# Antibody Fv design against a Lysobacter HMA domain-containing protein

The target is an HMA domain-containing protein from Lysobacter.

Target sequence: MGHLPAPAGSPRSHDMLFDIATLKDEAAAGAIAQAILARDPAAQITVQLANRRVKVQGGELSEDDVLQAISAAGHIAVEAPPHSGEGSTCCGGCGG

Starting Fv, with its heavy chain (HC) and light chain (LC) each numbered sequentially: VH: EVQLQQSGPGLVKPSQTLSLTCAISGDSEGNFSGFTNWIRQSPSRGLEWLGRTLYRGYWLNDYAVSVKSRITINPDTSKNQFSLQLNSVTPEDTAVYYCARGIPAYPGSYLYDYFGVWGQGTMVTVSS VL: QAVVTQPASVSGSPGQSITISCTGTSSDDIRDRYVSWYQQHPGKAPKLIIYEDRPRSSGISYRFSGSKSGNTASLTISGLQAEDEANYYCSSYNGGQSFGGGTKVTVL

Predicted starting complex, target first:
Amino acid sequence: MGHLPAPAGSPRSHDMLFDIATLKDEAAAGAIAQAILARDPAAQITVQLANRRVKVQGGELSEDDVLQAISAAGHIAVEAPPHSGEGSTCCGGCGG
Amino acid sequence: EVQLQQSGPGLVKPSQTLSLTCAISGDSEGNFSGFTNWIRQSPSRGLEWLGRTLYRGYWLNDYAVSVKSRITINPDTSKNQFSLQLNSVTPEDTAVYYCARGIPAYPGSYLYDYFGVWGQGTMVTVSS
Amino acid sequence: QAVVTQPASVSGSPGQSITISCTGTSSDDIRDRYVSWYQQHPGKAPKLIIYEDRPRSSGISYRFSGSKSGNTASLTISGLQAEDEANYYCSSYNGGQSFGGGTKVTVL
């Protein structure tokens, strides 16, 4: 049995957010986004360069699957909790 | 020919979220041929660029460092619109907010560093 | 990032030429970067006049000209007219935009 794509324009309250310290330029952004889309073409991906953060909405992958896709692109991501706005950086003691 | 029409509330209480929308019309090439910048203007800070969004098969958002922890810019391609959310506002966020697009350079491409088309502006007051 | 400075005001009589300067805060900040200029009348959105140092935006009178020498960009308005009375802003691109503080032009 197949699955149905998520409805367009209906974001969930629990978007997946990932902090990626090596997300420094557009080339890195493209590589990460392509790796996720290869596994989940229905995903809506937003890259925030200033925050070094990727948001994934509307797809079928779990957080662990997305982390594996990012690792396959040569980057290391950690899950980020939701905050007010899309930006947040951990302090220097958090791994940064 | 391309026009930007802004909407959203003009009064927001401190600590709440400012939300504005910019609707694009007159662009037969679709929403993805350009991108929306958000810029604000106040007497104390002058003109201040806040950020932008651009589609590259995924959304690429650039935010000004000064607001990167509080800002979200969201495209809505089904409505030809872009929104601004600015969280945890204070009276220092009182300003006229504009959306703007770059000037066309060639089909499907804009010079995004130069704001050739502006919305009409939305005065937002942050006050209790 | 580049911080650009402008004089607070410039004035001239009708028919004269005036020049508004826009100076980077270090010798390299706008020398290797493009500068744009915007006109703003009271209560209205800014309007692009000049981009990439020299070219005029569509529909802009050739009375407006842009130039850059070293770390200083200039907007010159020749044949000054009453409708040129407005605020003028320069901007430099550096992965984002930095705007000057604006120059009020008064037509005497």

All structures and binding outcomes here are computed predictions rather than measurements.

## Round 1: HC L60I

HC Leu60, in CDR-H2, packs against target Glu26, Val47 and Leu49. In our computational screen, L60I is predicted to weaken binding, so the starting Fv remains the working design.

Ile60 still reaches Glu26 and Leu49, but it loses Val47 and the pose shifts. Isoleucine is the same size as leucine but branches closer to the backbone, which suggests that this site needs a particular shape as well as a hydrophobic side chain.

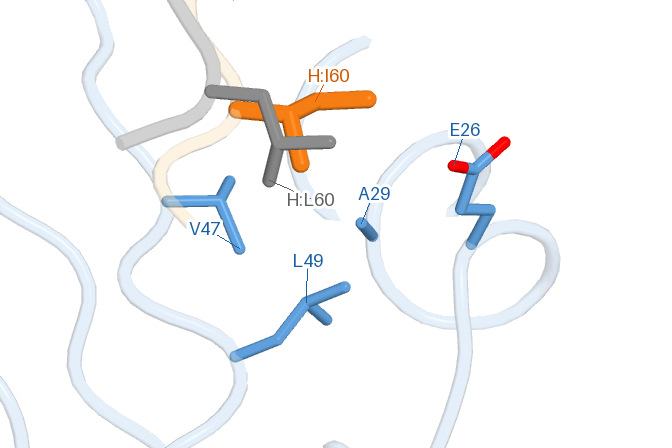
HC L60I beside target Glu26, Ala29, Val47 and Leu49, with the old side chain gray, the new one orange and target residues blue. Here and below, any dashes link polar atoms that lie close in one sampled model; only those that persist from model to model count as bonds in the text.

## Round 2: HC L60F

The same leucine, lying against target Glu26, Val47 and Leu49, now becomes an aromatic residue. When L60F is introduced, the predicted complex is much weaker, and Leu60 stays.

The variant has no reliable docked position, so its contacts cannot be read. A rigid phenyl ring is probably too bulky or too flat for the space that leucine fills.

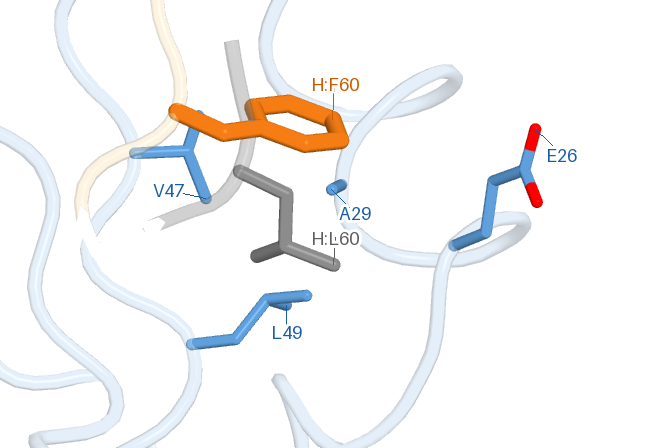
HC L60F with target Glu26, Ala29, Val47 and Leu49.

## Round 3: HC Y58A

HC Tyr58, also in CDR-H2, lies across Ala29, Gly30 and Ala33 on a target helix and Ile45 and Val47 on a strand. The binder bearing Y58A is predicted to fall far short of the working design, which is retained.

No dependable complex emerges. The small helix residues likely leave a shallow hollow that a broad ring can cover, whereas alanine's methyl group cannot span the distance from helix to strand.

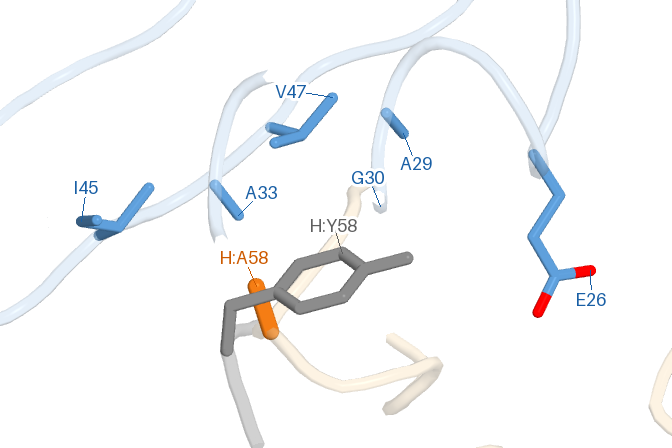
HC Y58A overlaid on the earlier pose, with target Glu26, Ala29, Gly30, Ala33, Ile45 and Val47.

## Round 4: HC Y110Q

HC Tyr110 sits in CDR-H3 and has no persistent contact with the target. Computationally, Y110Q is predicted to strengthen binding, and it joins the working design.

Gln110 makes no steady contact either, but the pose shifts. In the updated complex, HC Tyr58 also hydrogen-bonds to the backbone of target Gly30. The benefit is presumably indirect, perhaps because a smaller polar residue changes how CDR-H3 settles beside the contacting loop.

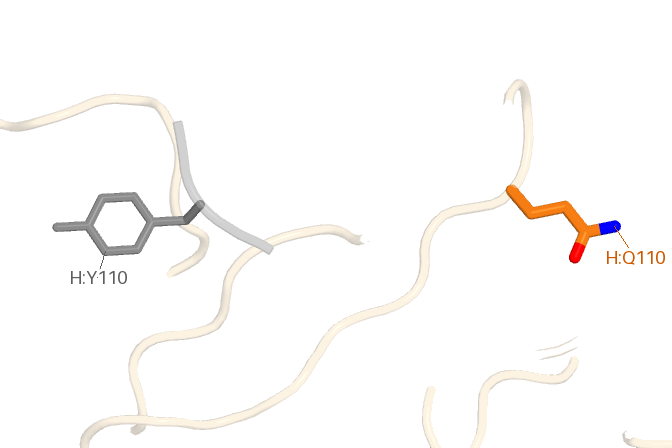
HC Y110Q, with the old binder overlaid on the new pose and no target residue near enough to draw.

## Round 5: HC Y58I + W59Q

HC Tyr58 covers the target's helix and strand and bonds to Gly30. Its neighbor HC Trp59 packs against target Gln44 and Thr46 while forming backbone-to-backbone hydrogen bonds with Ile45 and Val47. With Y58I + W59Q introduced, the modelled complex is far weaker, and neither mutation is kept.

The pair cannot be placed on the target with confidence. Isoleucine lacks tyrosine's reach and hydroxyl, and glutamine could keep the backbone bonds but offers less packing surface than tryptophan. Losing Tyr58 may be enough, given round 3, but the two effects cannot be separated.

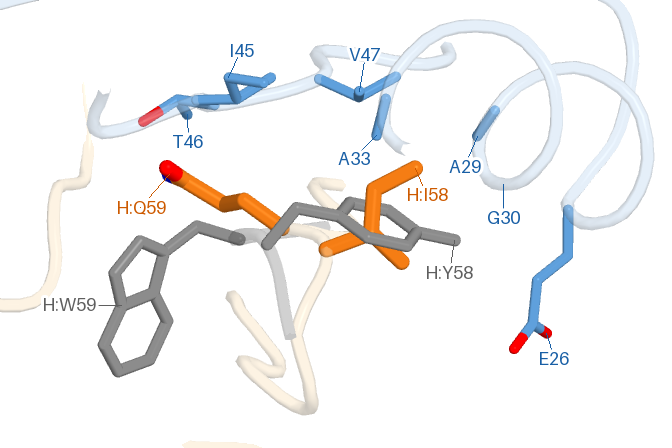
HC Y58I + W59Q overlaid on the earlier pose, with target Glu26, Ala29, Gly30, Ala33, Ile45, Thr46 and Val47.

## Round 6: HC R56H + N61D

In CDR-H2, HC Arg56 forms a salt bridge with target Glu26. HC Asn61 rests against target Thr46 and pairs its backbone with Val47 and Leu49. The binder carrying R56H + N61D is predicted to underperform the working design by a wide margin and is dropped.

Its position on the target is uncertain. Histidine is shorter than arginine and mostly neutral, so it is a poor substitute in a salt bridge. Aspartate adds a negative charge beside the paired backbones, where shedding water could be costly. Either change might be responsible.

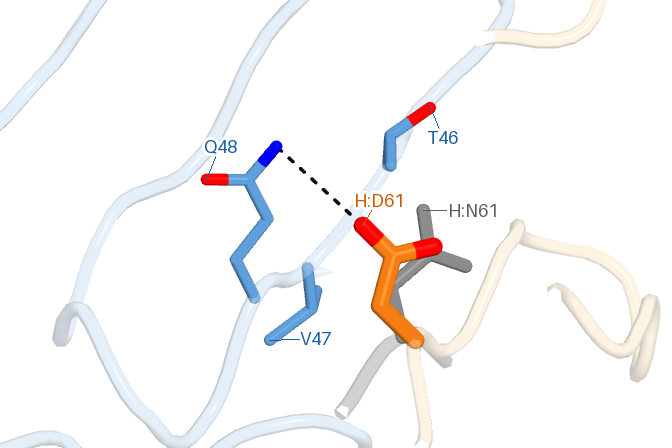
HC N61D with target Thr46, Val47 and Gln48.

## Round 7: HC E29I

HC Glu29, in CDR-H1, only grazes target Met1. In the screen, E29I is predicted to leave binding about the same, and the working design keeps its glutamate.

Ile29 has no lasting target contact. Exchanging a charge for a hydrophobic group probably matters little this far out on the rim.

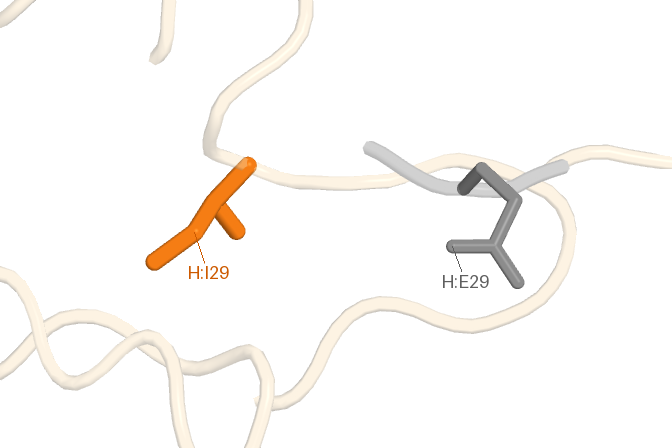
HC E29I, with the old binder overlaid on the new pose and no target residue in drawing range.

## Round 8: HC Y55L + R56F

HC Tyr55, in CDR-H2, makes no steady contact with the target, while HC Arg56 supplies the salt bridge to target Glu26. When Y55L + R56F is introduced, the computed complex is much weaker, so both original residues remain.

Neither new side chain holds on to the target, and the pose shifts. Target Glu26 loses its salt bridge and its packing with HC Leu60, meeting HC Leu111 instead. Leaving this carboxylate without its positive partner is a plausible cause, although Y55L may also disturb the loop.

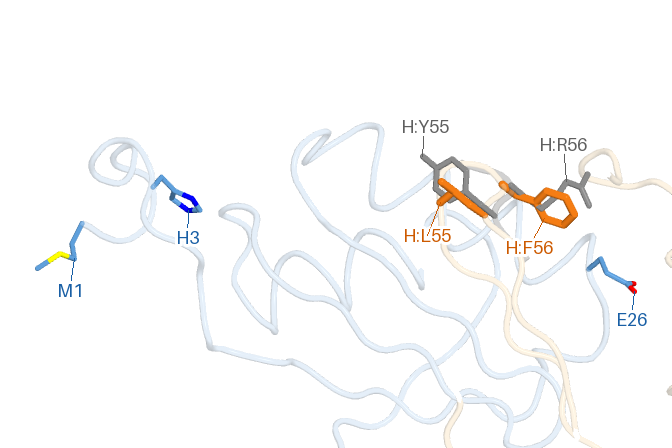
HC Y55L + R56F with target Met1, His3 and Glu26.

## Round 9: HC G57A + L60A

HC Gly57, in CDR-H2, brushes target Leu37, and HC Leu60 sits against target Glu26, Val47 and Leu49. The binder bearing G57A + L60A is predicted to do far worse than the working design and is set aside.

No well-defined pose is found. Alanine at 60 would leave most of leucine's space empty, and alanine at 57 could restrict a backbone turn that glycine allows. The pairing leaves each mutation's share unknown.

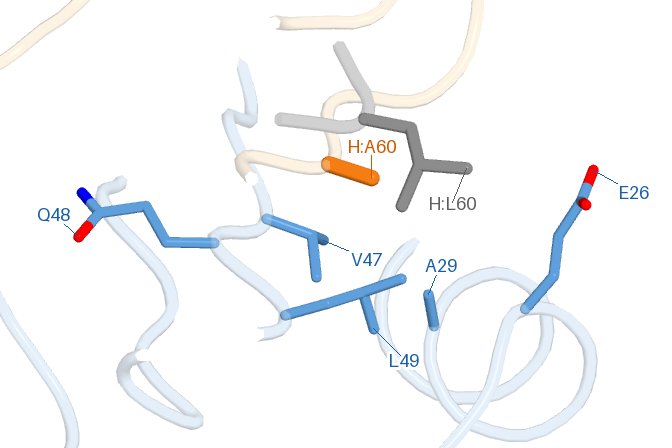
HC L60A overlaid on the earlier pose, with target Glu26, Ala29, Val47, Gln48 and Leu49.

## Round 10: HC Y55L + Y58P

HC Tyr55 has no regular target partner, whereas HC Tyr58 contacts target Ala29, Gly30, Ala33, Ile45 and Val47. Our screen predicts that Y55L + Y58P greatly weakens binding, and the working design is unchanged.

The variant does not dock convincingly. Proline removes the aromatic surface and constrains the backbone just before the stretch that pairs with the target strand. This fits the other Tyr58 replacements, though Y55L could contribute.

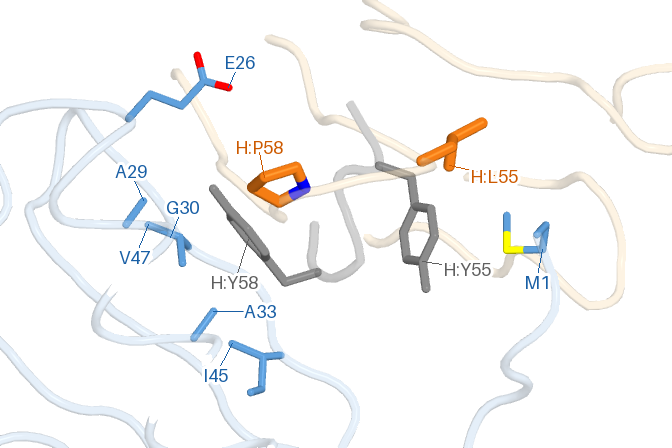
HC Y55L + Y58P overlaid on the earlier pose, with target Met1, Glu26, Ala29, Gly30, Ala33, Ile45 and Val47.

## Round 11: HC Y55E + N61S

HC Tyr55, which lacks steady contacts, changes together with HC Asn61, which packs on target Thr46 and bonds through its backbone to Val47 and Leu49. With Y55E + N61S in place, the predicted complex is weaker, and the pair is not carried forward.

Ser61 preserves both backbone pairings and packs against Gln48 instead of Thr46. Glu55 has no stable target contact, and HC Arg56 gains packing with target Glu26. These contacts do not clearly explain the decline. The added negative charge might compete for Arg56, or the loop might miss the support of Tyr55.

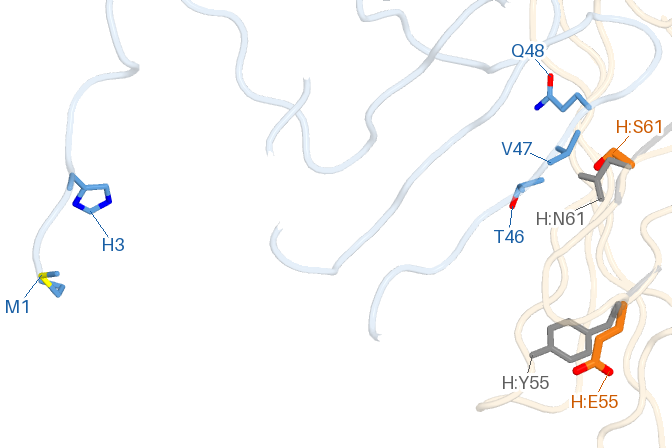
HC Y55E + N61S with target Met1, His3, Thr46, Val47 and Gln48.

## Round 12: HC T36W + LC D29V

HC Thr36 is in CDR-H1 and LC Asp29 is in CDR-L1, and neither touches the target consistently. The binder bearing both mutations is predicted to outperform the working design and takes its place.

HC Trp36 and LC Val29 also stay clear of the target, so direct contacts do not account for the gain. Both are more hydrophobic than the residues they replace and might alter packing within the Fv, but neither can be credited alone.

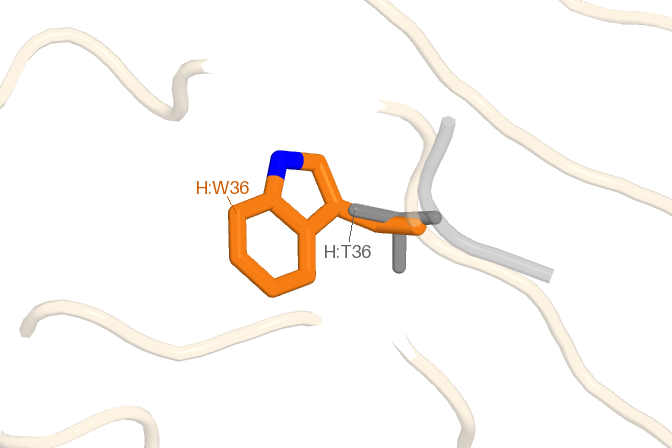
HC T36W, with no target residue close enough to show.

## Round 13: HC Y58N + L60Y

HC Tyr58 bridges the target's helix and strand, and HC Leu60 packs with target Glu26, Val47 and Leu49. In the computational screen, Y58N + L60Y is predicted to weaken binding sharply, and both mutations are discarded.

There is no trustworthy pose to inspect. Asparagine is small and polar for the largely nonpolar patch under position 58, and tyrosine at 60 probably meets the same difficulty as phenylalanine. A ring at 60 does not appear to make up for one lost at 58.

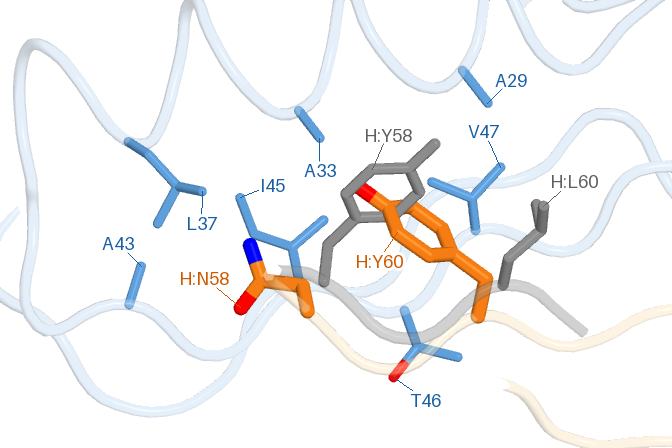
HC Y58N + L60Y overlaid on the earlier pose, with target Ala29, Ala33, Leu37, Ala43, Ile45, Thr46 and Val47.

## Round 14: HC G57Y + L60A

HC Gly57 makes only glancing contact with target Leu37, while HC Leu60 lies against target Glu26, Val47 and Leu49. When G57Y + L60A is introduced, the modelled complex is far weaker, and the working design stands.

The docking is again unresolved. Both a small and a large side chain at 57 have now fared badly alongside L60A. The missing leucine could explain both results, as could a need for glycine's flexibility.

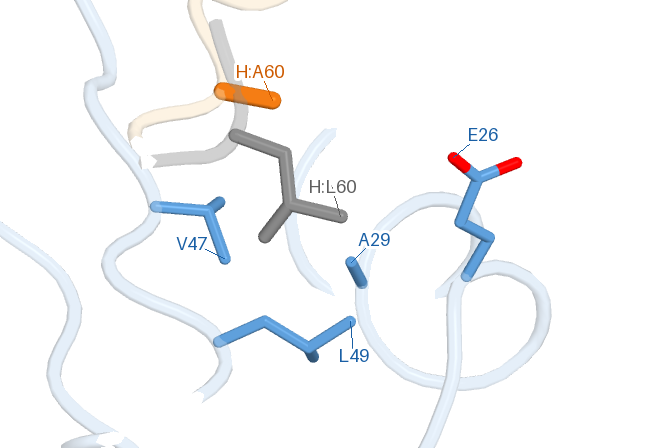
HC L60A with target Glu26, Ala29, Val47 and Leu49.

## Round 15: HC F35T + A105R

HC Phe35 in CDR-H1 and HC Ala105 in CDR-H3 both lack sustained target contacts. The binder bearing F35T + A105R is predicted to outperform the working design, and both mutations are adopted.

Neither Thr35 nor Arg105 engages the target steadily. However, HC Tyr106 now packs against target Glu26, while a backbone hydrogen bond between HC Ser69 and target Ser88 disappears. A small rearrangement of CDR-H3 could explain the gain, though either mutation might drive it.

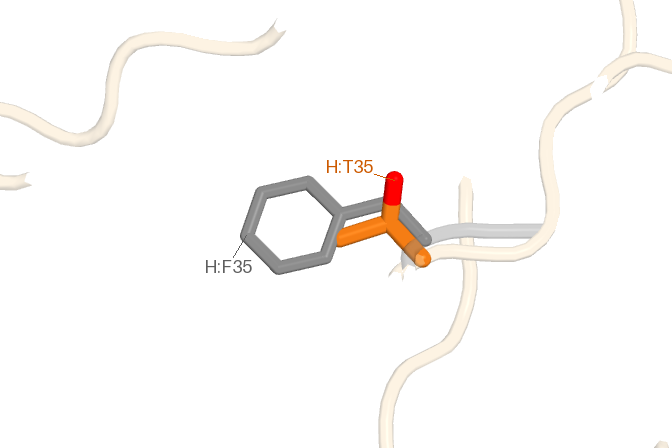
HC F35T, with no target residue lying near enough to draw.

## The final design

The best design overall carries HC F35T + T36W + A105R + Y110Q and LC D29V. It is predicted to bind far better than the starting Fv, and its interface is modelled with confidence.

Final sequence: VH: EVQLQQSGPGLVKPSQTLSLTCAISGDSEGNFSGTWNWIRQSPSRGLEWLGRTLYRGYWLNDYAVSVKSRITINPDTSKNQFSLQLNSVTPEDTAVYYCARGIPRYPGSQLYDYFGVWGQGTMVTVSS VL: QAVVTQPASVSGSPGQSITISCTGTSSDVIRDRYVSWYQQHPGKAPKLIIYEDRPRSSGISYRFSGSKSGNTASLTISGLQAEDEANYYCSSYNGGQSFGGGTKVTVL

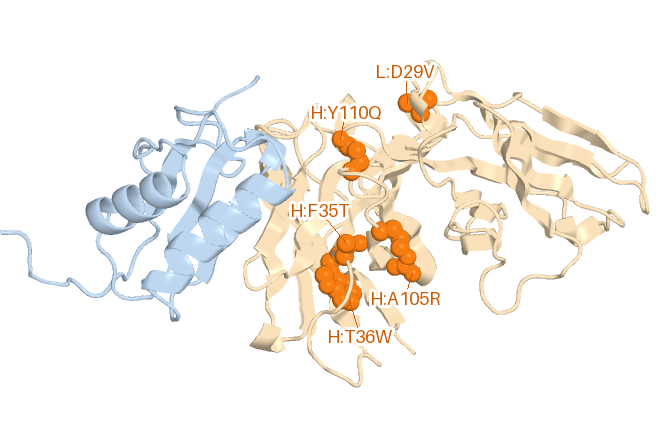
The whole final complex, with the target pale blue, the binder pale orange and side chains that differ from the start as orange spheres.

## What this target wants from a binder

The predictions favor an HC CDR-H2 that runs along the target strand, with the backbones of Trp59 and Asn61 hydrogen-bonded to target Ile45, Val47 and Leu49. Their side chains pack against Thr46 and Gln48, respectively, though neither position is tested alone.

The clearest preferences are for tyrosine at HC 58, covering target Ala29, Gly30, Ala33, Ile45 and Val47, and leucine at HC 60, fitted among target Glu26, Val47 and Leu49. Paired mutations also point to a long, positive side chain at HC 56, where arginine meets target Glu26. HC Tyr106 adds packing on that glutamate. In the framework, HC Tyr63 contacts target Gln48 and HC Lys68 contacts Ala50 and Asn51, but no round varies them.

The predictions argue against removing the ring at HC 58, reshaping or resizing HC Leu60, and giving up the salt bridge. Changes at HC 55 and 57 also warrant caution, although they appear only in pairs. Every predicted gain comes from positions with no steady target contact, so the favored approach is to preserve CDR-H2 and vary the surrounding loops.